# Mutating a minibinder against a Vibrio DUF7683 protein

The target is a DUF7683 domain-containing protein from an unclassified Vibrio.

Target sequence: MSRVIRYFDKVTEDFVDEITLPDIALKELQESFGTSSDDPMYEVFPIGEQNSIFLKRYVDVNFDFVKFDYFLDYDAD

Starting binder sequence: GKSEKEELEELMEELEEFMREFGKENGVSEKEVNEFIDRLREYFEKDPEKGVKVLRRILKASTKREKAYMLVKLLQIVALLQ

Predicted structure:
Amino acid sequence: MSRVIRYFDKVTEDFVDEITLPDIALKELQESFGTSSDDPMYEVFPIGEQNSIFLKRYVDVNFDFVKFDYFLDYDAD
Amino acid sequence: GKSEKEELEELMEELEEFMREFGKENGVSEKEVNEFIDRLREYFEKDPEKGVKVLRRILKASTKREKAYMLVKLLQIVALLQ
């Protein structure tokens, strides 16, 4: 089981790549994405600028919100 | 304003139109699409507030491909609750 960032080119609509995240406490994710403490966060969540500031504590990603749309996703394996 | 149930219904109607169009383009039968819609309605009836939040996220996606990506993941989650 892992969480990943998946992202798409806004213009071509192509899937670009995925980036595997290290383990991040669920509570931190819930707080960053503004969801309740009983949400296991299995759905796909769009990543915005505030989320990116949080996520950059854990992963070295150069977010380019002009070019790409980014999503937090959960892989059950 | 609108109640959460009214907003959920409006968002579901918009998603259903997307699901029917996407299903047709990808060779999914009307029967299968209707079954997926019924499962989603059943899932969200238990928690309309969650339904509104989830559907807003999906329907705000910039592209059709992103909406499809988020929708397929949602359907997988709903299937696991069976």
């Amino acid at each position: 089981m892992s969480r990943v960032i998946r992202y798409f080119d806004k213009v071509t609509e192509d899937f670009v790549d995925e980036i595997t995240l290290p383990d991040i406490a669920l509570k931190e994710l819930q707080e960053s994405f503004g969801t309740s403490s009983d949400d296991p966060m299995y759905e796909v969540f769009p990543i915005g600028e505030q989320n990116s500031i949080f996520l950059k504590r854990y992963v070295d990603v150069n977010f380019d919100f002009v070019k790409f749309d980014y999503f937090l996703d959960y892989d059950a394996d | 304003g609108k109640s959460e149930k009214e907003e959920l219904e409006e968002l579901m109607e918009e998603l259903e139109e997307f699901m029917r169009e996407f299903g047709k383009e990808n060779g999914v039968s009307e029967k299968e699409v209707n079954e997926f819609i019924d499962r989603l309605r059943e899932y969200f009836e238990k928690d309309p507030e969650k339904g509104v939040k989830v559907l807003r996220r999906i329907l705000k996606a910039s592209t059709k491909r992103e909406k499809a990506y988020m929708l397929v993941k949602l359907l997988q989650i709903v299937a696991l609750l069976q």

All structures and binding changes here are computed rather than measured, reflecting a model's assessment of each variant's interface.

## Glutamate 66 to aspartate, tyrosine 69 to aspartate

Relative to the starting binder, mutating glutamate 66 and tyrosine 69 to aspartate is predicted to strongly disfavor complex formation. Both sit on binder helix 4. Glu66 rests against target Phe8, Asp69 and Phe71, while binder Tyr69 touches target Arg6, Phe8, Val44 and Phe71 and hydrogen-bonds to Asp73. The mutant cannot be placed reliably, perhaps because it trades a well-packed ring for negative charge beside an acidic surface.

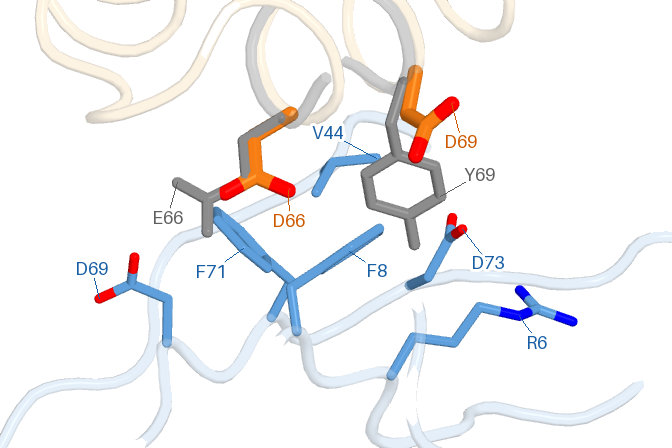
Aspartates 66 and 69 overlaid on the earlier pose near target Phe8, Phe71 and Asp73, with old side chains gray, new ones orange and target residues blue. Dashes in these pictures mark polar contacts in a single prediction; a bond that most other predictions lack is treated as absent in the text.

## Isoleucine 77 to methionine

Computed binding is much weaker for isoleucine 77 to methionine. Ile77, further along helix 4, lies against target Tyr42 and Glu43. With methionine, no dependable complex emerges, which suggests that a longer, more flexible side chain fits poorly here.

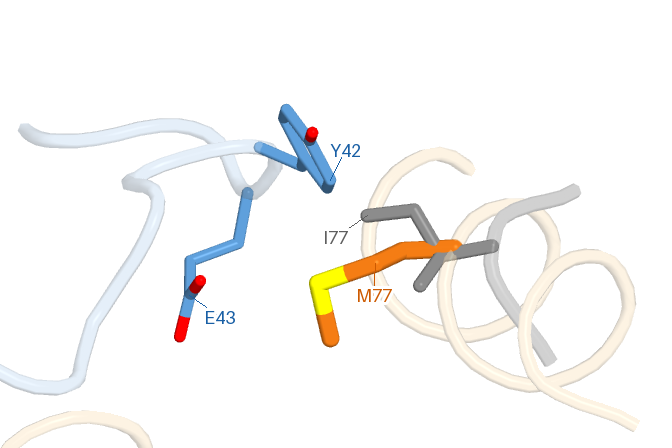
Isoleucine 77 to methionine beside target Tyr42 and Glu43.

## Glutamate 66 to isoleucine, alanine 68 to leucine

Glutamate 66 to isoleucine with alanine 68 to leucine is expected to weaken binding. Ile66 still touches target Asp69 and Phe71 but misses Phe8, and position 68 has no consistent partner before or after. Binder Ser62, Arg65 and Met70 also lose contact with target Asp69, Phe8 and Phe71, respectively. Either mutation could be responsible.

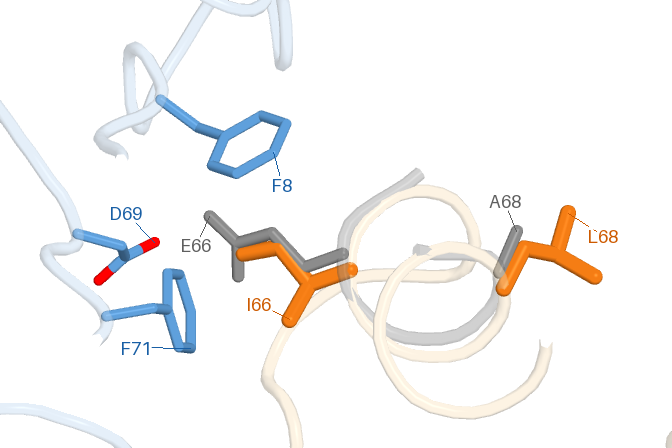
Glutamate 66 to isoleucine and alanine 68 to leucine, with target Phe8, Asp69 and Phe71.

## Arginine 57 to isoleucine

The candidate carrying arginine 57 to isoleucine falls far below the current lead in predicted binding. From helix 3, Arg57 lies against target Phe45 and Pro46, a reminder that charged residues can also supply packing. The mutant's placement is uncertain; short, branched isoleucine may lack the reach.

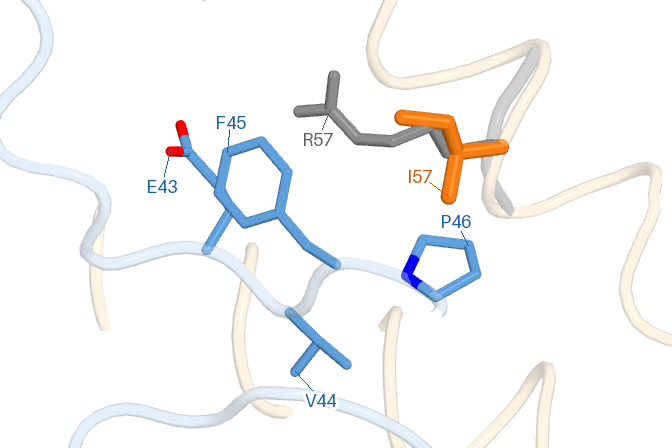
Arginine 57 to isoleucine, overlaid on the earlier pose near target Phe45 and Pro46.

## Glutamate 66 to phenylalanine

Once glutamate 66 to phenylalanine is introduced, modelled binding becomes weaker. The ring keeps all three target neighbours and removes a negative charge beside target Asp69, which looks attractive. However, binder Lys50, Ser62 and Tyr69 lose their links to target Glu43, Asp69 and Arg6, respectively. New contacts from binder Arg57 to target Glu43 and binder Met70 to target Pro46 apparently do not compensate.

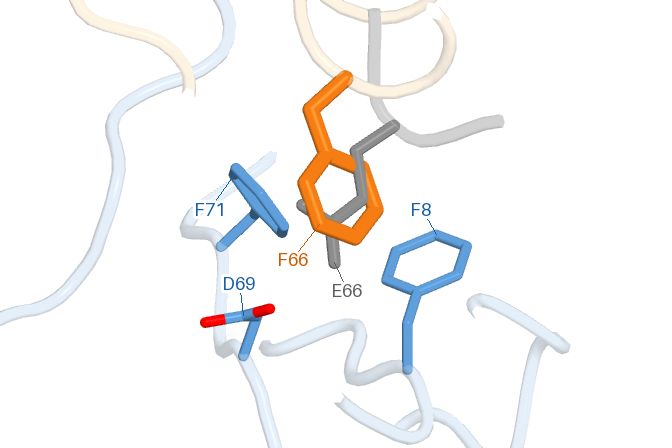
Glutamate 66 to phenylalanine beside target Phe8, Asp69 and Phe71.

## Tyrosine 69 to phenylalanine, lysine 73 to tyrosine

Against the current lead, tyrosine 69 to phenylalanine with lysine 73 to tyrosine is predicted to make complex formation far less favorable. Lys73, on helix 4, touches target Val44, forms salt bridges with Asp73 and Asp75, and hydrogen-bonds to the Tyr74 backbone. The mutations remove its charge along with the hydroxyl of binder Tyr69. No trustworthy arrangement results, plausibly because target Asp73 loses both polar partners.

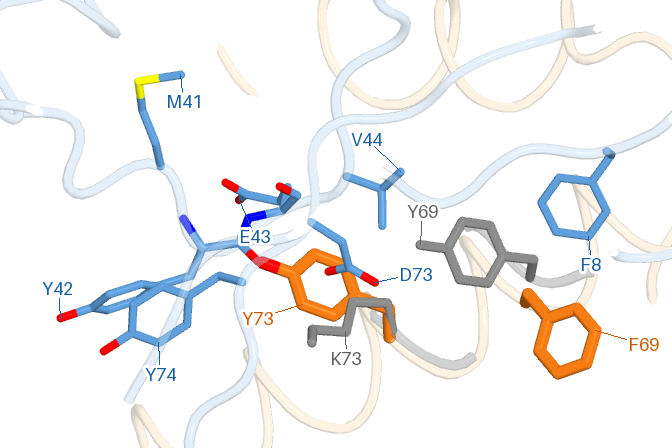
Tyrosine 69 to phenylalanine and lysine 73 to tyrosine, overlaid on the earlier pose near target Phe8, Val44 and Asp73.

## Methionine 70 to glutamine, lysine 73 to glutamate

The calculation gives much weaker binding for methionine 70 to glutamine with lysine 73 to glutamate. Met70, on helix 4, covers target Val44 and Phe71. The new contacts are unresolved, but glutamine would bring a polar group to that hydrophobic patch, and glutamate would face the target's like-charged Asp73 and Asp75.

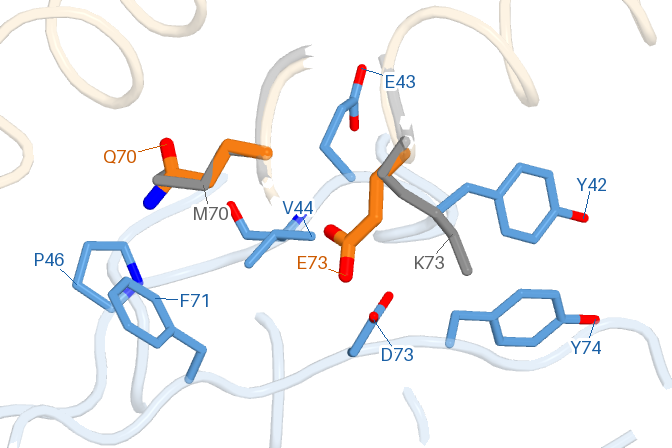
Methionine 70 to glutamine and lysine 73 to glutamate, overlaid on the earlier pose near target Val44, Phe71 and Asp73.

## Tyrosine 69 to phenylalanine, methionine 70 to valine

The expectation is that tyrosine 69 to phenylalanine with methionine 70 to valine greatly weakens binding. Even with binder Lys73 intact, the model finds no convincing fit. Phenylalanine cannot hydrogen-bond to target Asp73, and valine may be too short to cover target Val44 and Phe71. Their effects cannot be separated here.

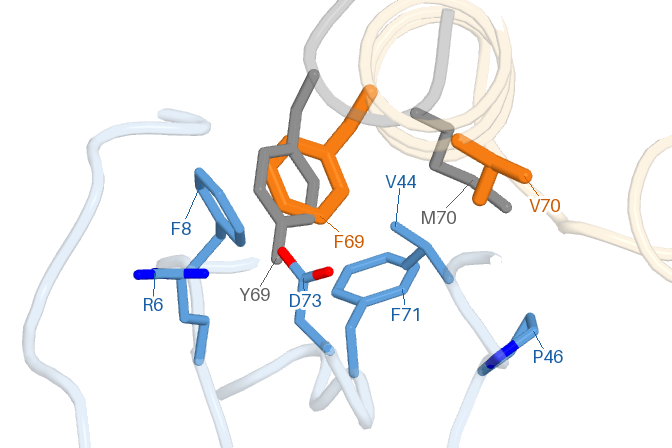
Tyrosine 69 to phenylalanine and methionine 70 to valine, with target Val44, Phe71 and Asp73.

## Lysine 73 to arginine

The candidate with lysine 73 to arginine roughly matches the current lead in predicted binding and is not kept. Arginine preserves the links to target Val44, Asp73 and the Tyr74 backbone, though it loses the Asp75 salt bridge and approaches the target's positive Arg6. Either long, positive side chain seems acceptable.

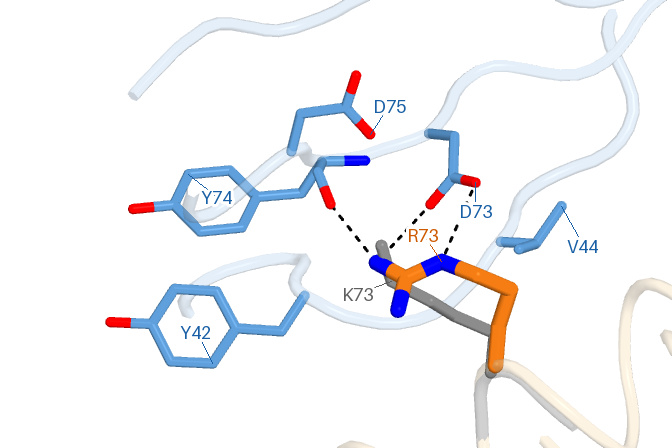
Lysine 73 to arginine beside target Val44, Asp73, Tyr74 and Asp75.

## Arginine 65 to tryptophan

With arginine 65 to tryptophan in place, the design becomes a far weaker binder in the model. Arg65, on helix 4, leans on target Phe8. Pairing two aromatic rings might seem appealing, yet the complex becomes uncertain, possibly because rigid, bulky tryptophan cannot adapt as arginine does.

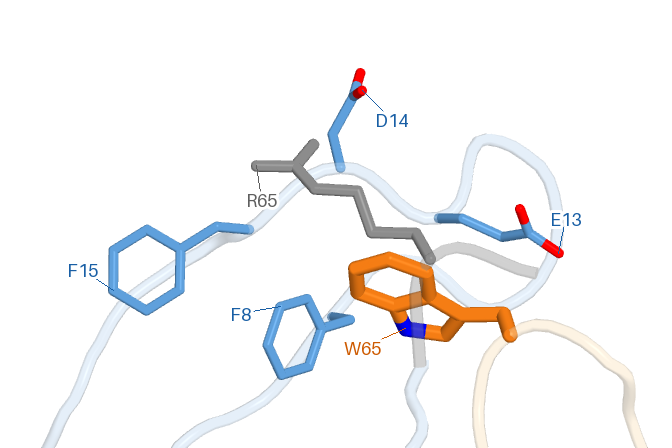
Arginine 65 to tryptophan, with target Phe8, Glu13, Asp14 and Phe15.

## Lysine 50 to asparagine

Compared with the current lead, lysine 50 to asparagine is predicted to disfavor complex formation. Lys50, on helix 3, forms a salt bridge with target Glu43, whereas the shorter, neutral asparagine makes no lasting contact. Binder Arg57 picks up a salt bridge to that glutamate, apparently without making up the loss.

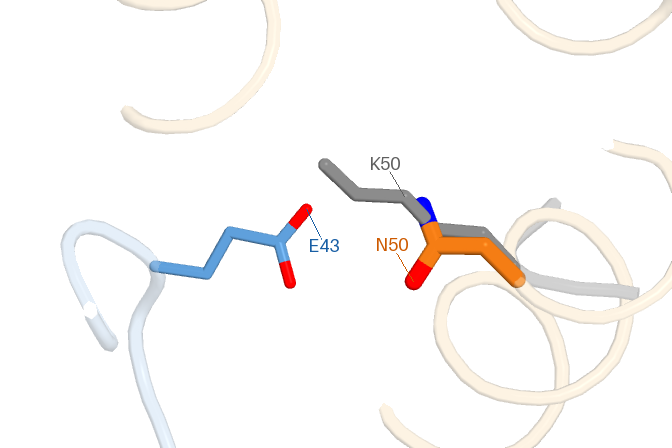
Lysine 50 to asparagine, with target Glu43.

## Serine 62 to threonine, lysine 73 to glutamine

Computed binding drops sharply for serine 62 to threonine with lysine 73 to glutamine. Ser62, in a binder loop, hydrogen-bonds to target Asp69. The mutant has no reliable placement. Threonine retains a hydroxyl, so losing the salt bridges of binder Lys73 is the likelier cause, though neither mutation is tested alone.

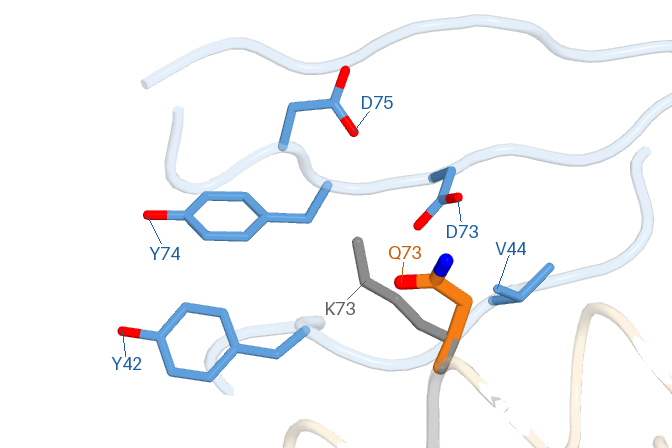
Lysine 73 to glutamine, overlaid on the earlier pose near target Asp73, Tyr74 and Asp75.

## Serine 62 to arginine

Serine 62 to arginine is expected to strengthen binding. The hydrogen bond to target Asp69 becomes a salt bridge, and the longer side chain also lies against target Lys10 and hydrogen-bonds to its backbone. Reach and complementary charge probably both help. This candidate replaces the starting binder as the current lead.

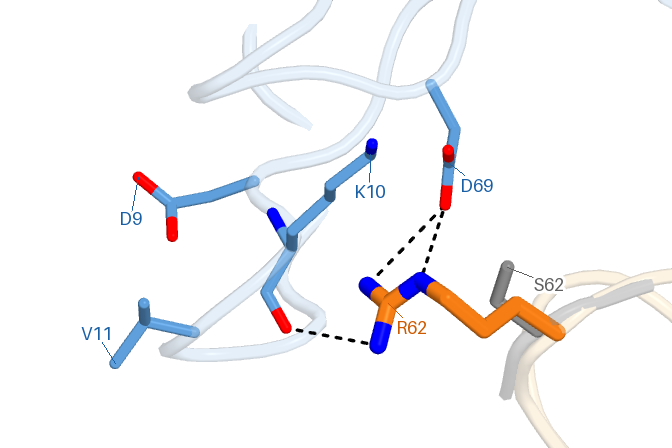
Serine 62 to arginine beside target Lys10 and Asp69.

## Lysine 50 to histidine, isoleucine 77 to valine

Carrying lysine 50 to histidine and isoleucine 77 to valine, this candidate outperforms the current lead in predicted binding. His50 replaces the salt bridge to target Glu43 with a hydrogen bond, keeping a link that asparagine loses. The smaller Val77 stays on target Tyr42 but leaves Glu43, which gains a hydrogen bond from binder Tyr43 and packing from binder Leu74. Binder Arg57 also hydrogen-bonds to the target's Val44 backbone. The pair may let the surfaces settle together better, and both mutations are carried forward.

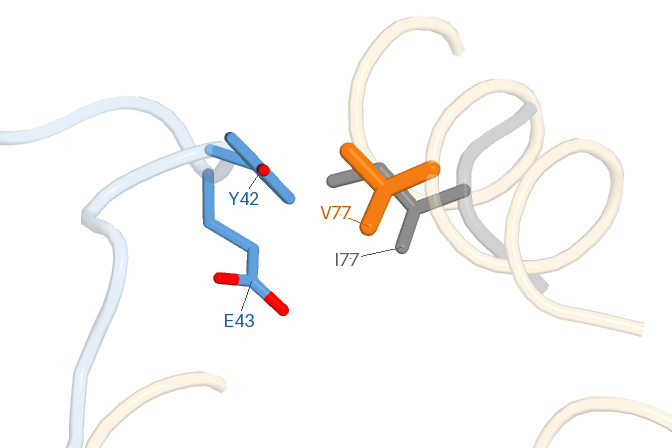
Isoleucine 77 to valine, with target Tyr42 and Glu43.

## Arginine 62 to serine

Once arginine 62 reverts to serine, modelled binding weakens. The packing against target Lys10 and the salt bridge to Asp69 disappear, and serine only grazes that aspartate. Arginine thus appears useful in this background too, and it stays.

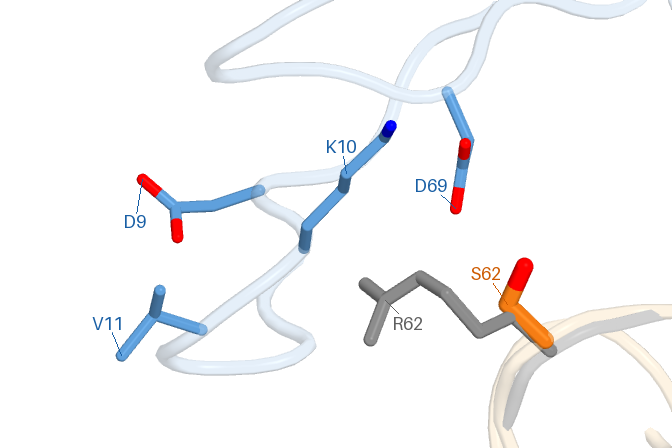
Arginine 62 to serine, with target Lys10 and Asp69.

## Glutamate 66 to tyrosine, lysine 73 to arginine

Relative to the current lead, glutamate 66 to tyrosine with lysine 73 to arginine leaves predicted complex formation about the same. Tyr66 keeps glutamate's packing and, unlike phenylalanine, hydrogen-bonds to target Asp69. Arg73 holds both salt bridges and adds a hydrogen bond to the target's Tyr74 backbone, which lysine lacks in this lead. Binder Arg65 gains target Glu13, but binder Arg57 and Met70 lose target Pro46 and Phe71, respectively. Gains and losses may cancel, and neither mutation is kept.

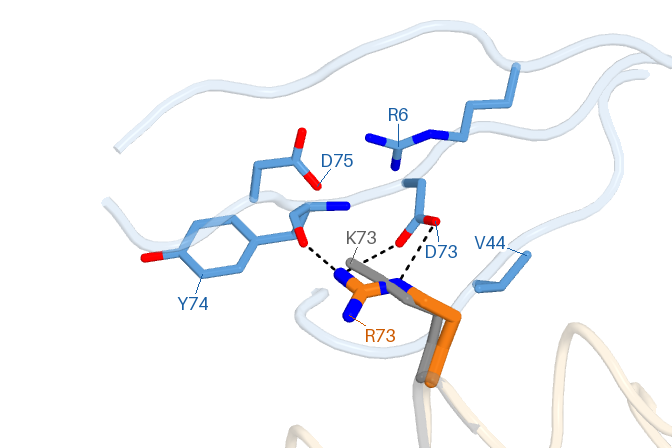
Lysine 73 to arginine, with target Arg6, Asp73, Tyr74 and Asp75.

## Lysine 53 to alanine, valine 54 to serine

The calculation gives tighter binding for lysine 53 to alanine with valine 54 to serine, both on helix 3. Position 53 has no regular target partner either way. Val54 merely touches target Glu43, whereas Ser54 hydrogen-bonds to it, probably a better match for a carboxylate. That glutamate also gains a salt bridge from binder Arg57, while the recently gained hydrogen bonds from binder Tyr43 and Arg57 disappear. Both mutations enter the current lead, their separate contributions unknown.

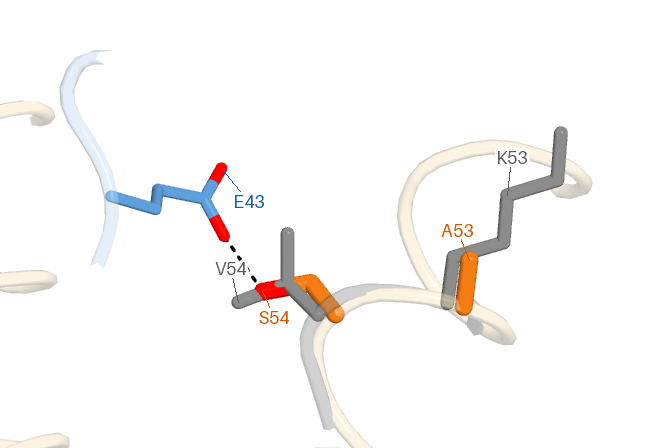
Lysine 53 to alanine and valine 54 to serine, with target Glu43.

## Methionine 70 to threonine, lysine 73 to methionine

Methionine 70 to threonine with lysine 73 to methionine is expected to weaken binding severely. No clear bound arrangement emerges. Threonine probably covers target Val44 and Phe71 poorly, while methionine resembles lysine in shape but has no charge to offer target Asp73 and Asp75.

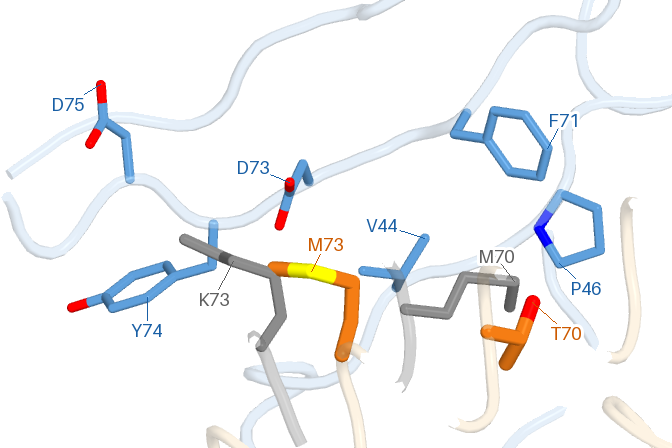
Methionine 70 to threonine and lysine 73 to methionine, overlaid on the earlier pose near target Val44, Phe71, Asp73 and Asp75.

## Serine 54 to arginine

The candidate bearing serine 54 to arginine trails the current lead by a wide margin in predicted binding. Arginine replaces serine's hydrogen bond with packing and a salt bridge to target Glu43, which binder Val77 now touches too. However, binder His50 loses its hydrogen bond to that glutamate, and binder Arg65 leaves target Phe8. Crowding is possible, but the contacts do not fully explain so large a drop.

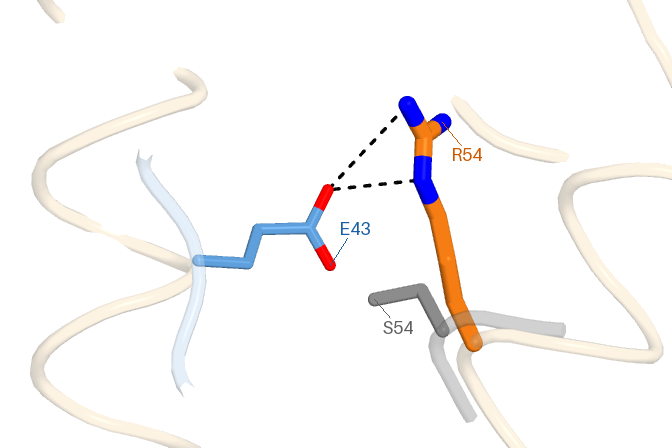
Serine 54 to arginine beside target Glu43.

## The final design

The best design combines lysine 50 to histidine, lysine 53 to alanine, valine 54 to serine, serine 62 to arginine and isoleucine 77 to valine. It is predicted to bind far better than the starting binder, with a confidently modelled interface.

Final binder sequence: GKSEKEELEELMEELEEFMREFGKENGVSEKEVNEFIDRLREYFEKDPEHGVASLRRILKARTKREKAYMLVKLLQVVALLQ

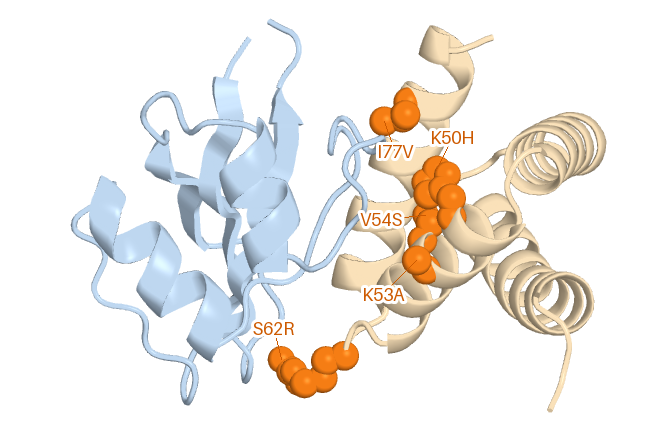
The whole final complex, with the target pale blue, the binder pale orange and mutated side chains as orange spheres.

## What this target wants from a binder

The predictions favor keeping the core of helix 4. Binder Tyr69 and Met70 together cover target Phe8, Val44 and Phe71, while the tyrosine's hydroxyl and a lysine or arginine at binder position 73 engage target Asp73. Every candidate that replaces this tyrosine or methionine, or removes that charge, fares far worse, although each carries two mutations. Binder positions 57 and 65 favor arginine over the hydrophobic replacements tried. At position 66, glutamate serves despite the nearby target Asp69, and tyrosine is tolerated alongside binder Arg73.

Around that core, the predictions favor arginine at binder position 62 to reach target Lys10 and Asp69, and compact hydrogen-bonding residues at 50 and 54 for target Glu43. They also favor a small hydrophobic residue at binder position 77 against target Tyr42. The support for binder His50, Ser54 and Val77 comes from paired mutations.

The predictions argue against long side chains at binder positions 54 and 77, purely hydrophobic ones at 66, and a residue at 50 that cannot reach its partner. A new salt bridge or a relieved repulsion is best judged together with the contacts it costs elsewhere.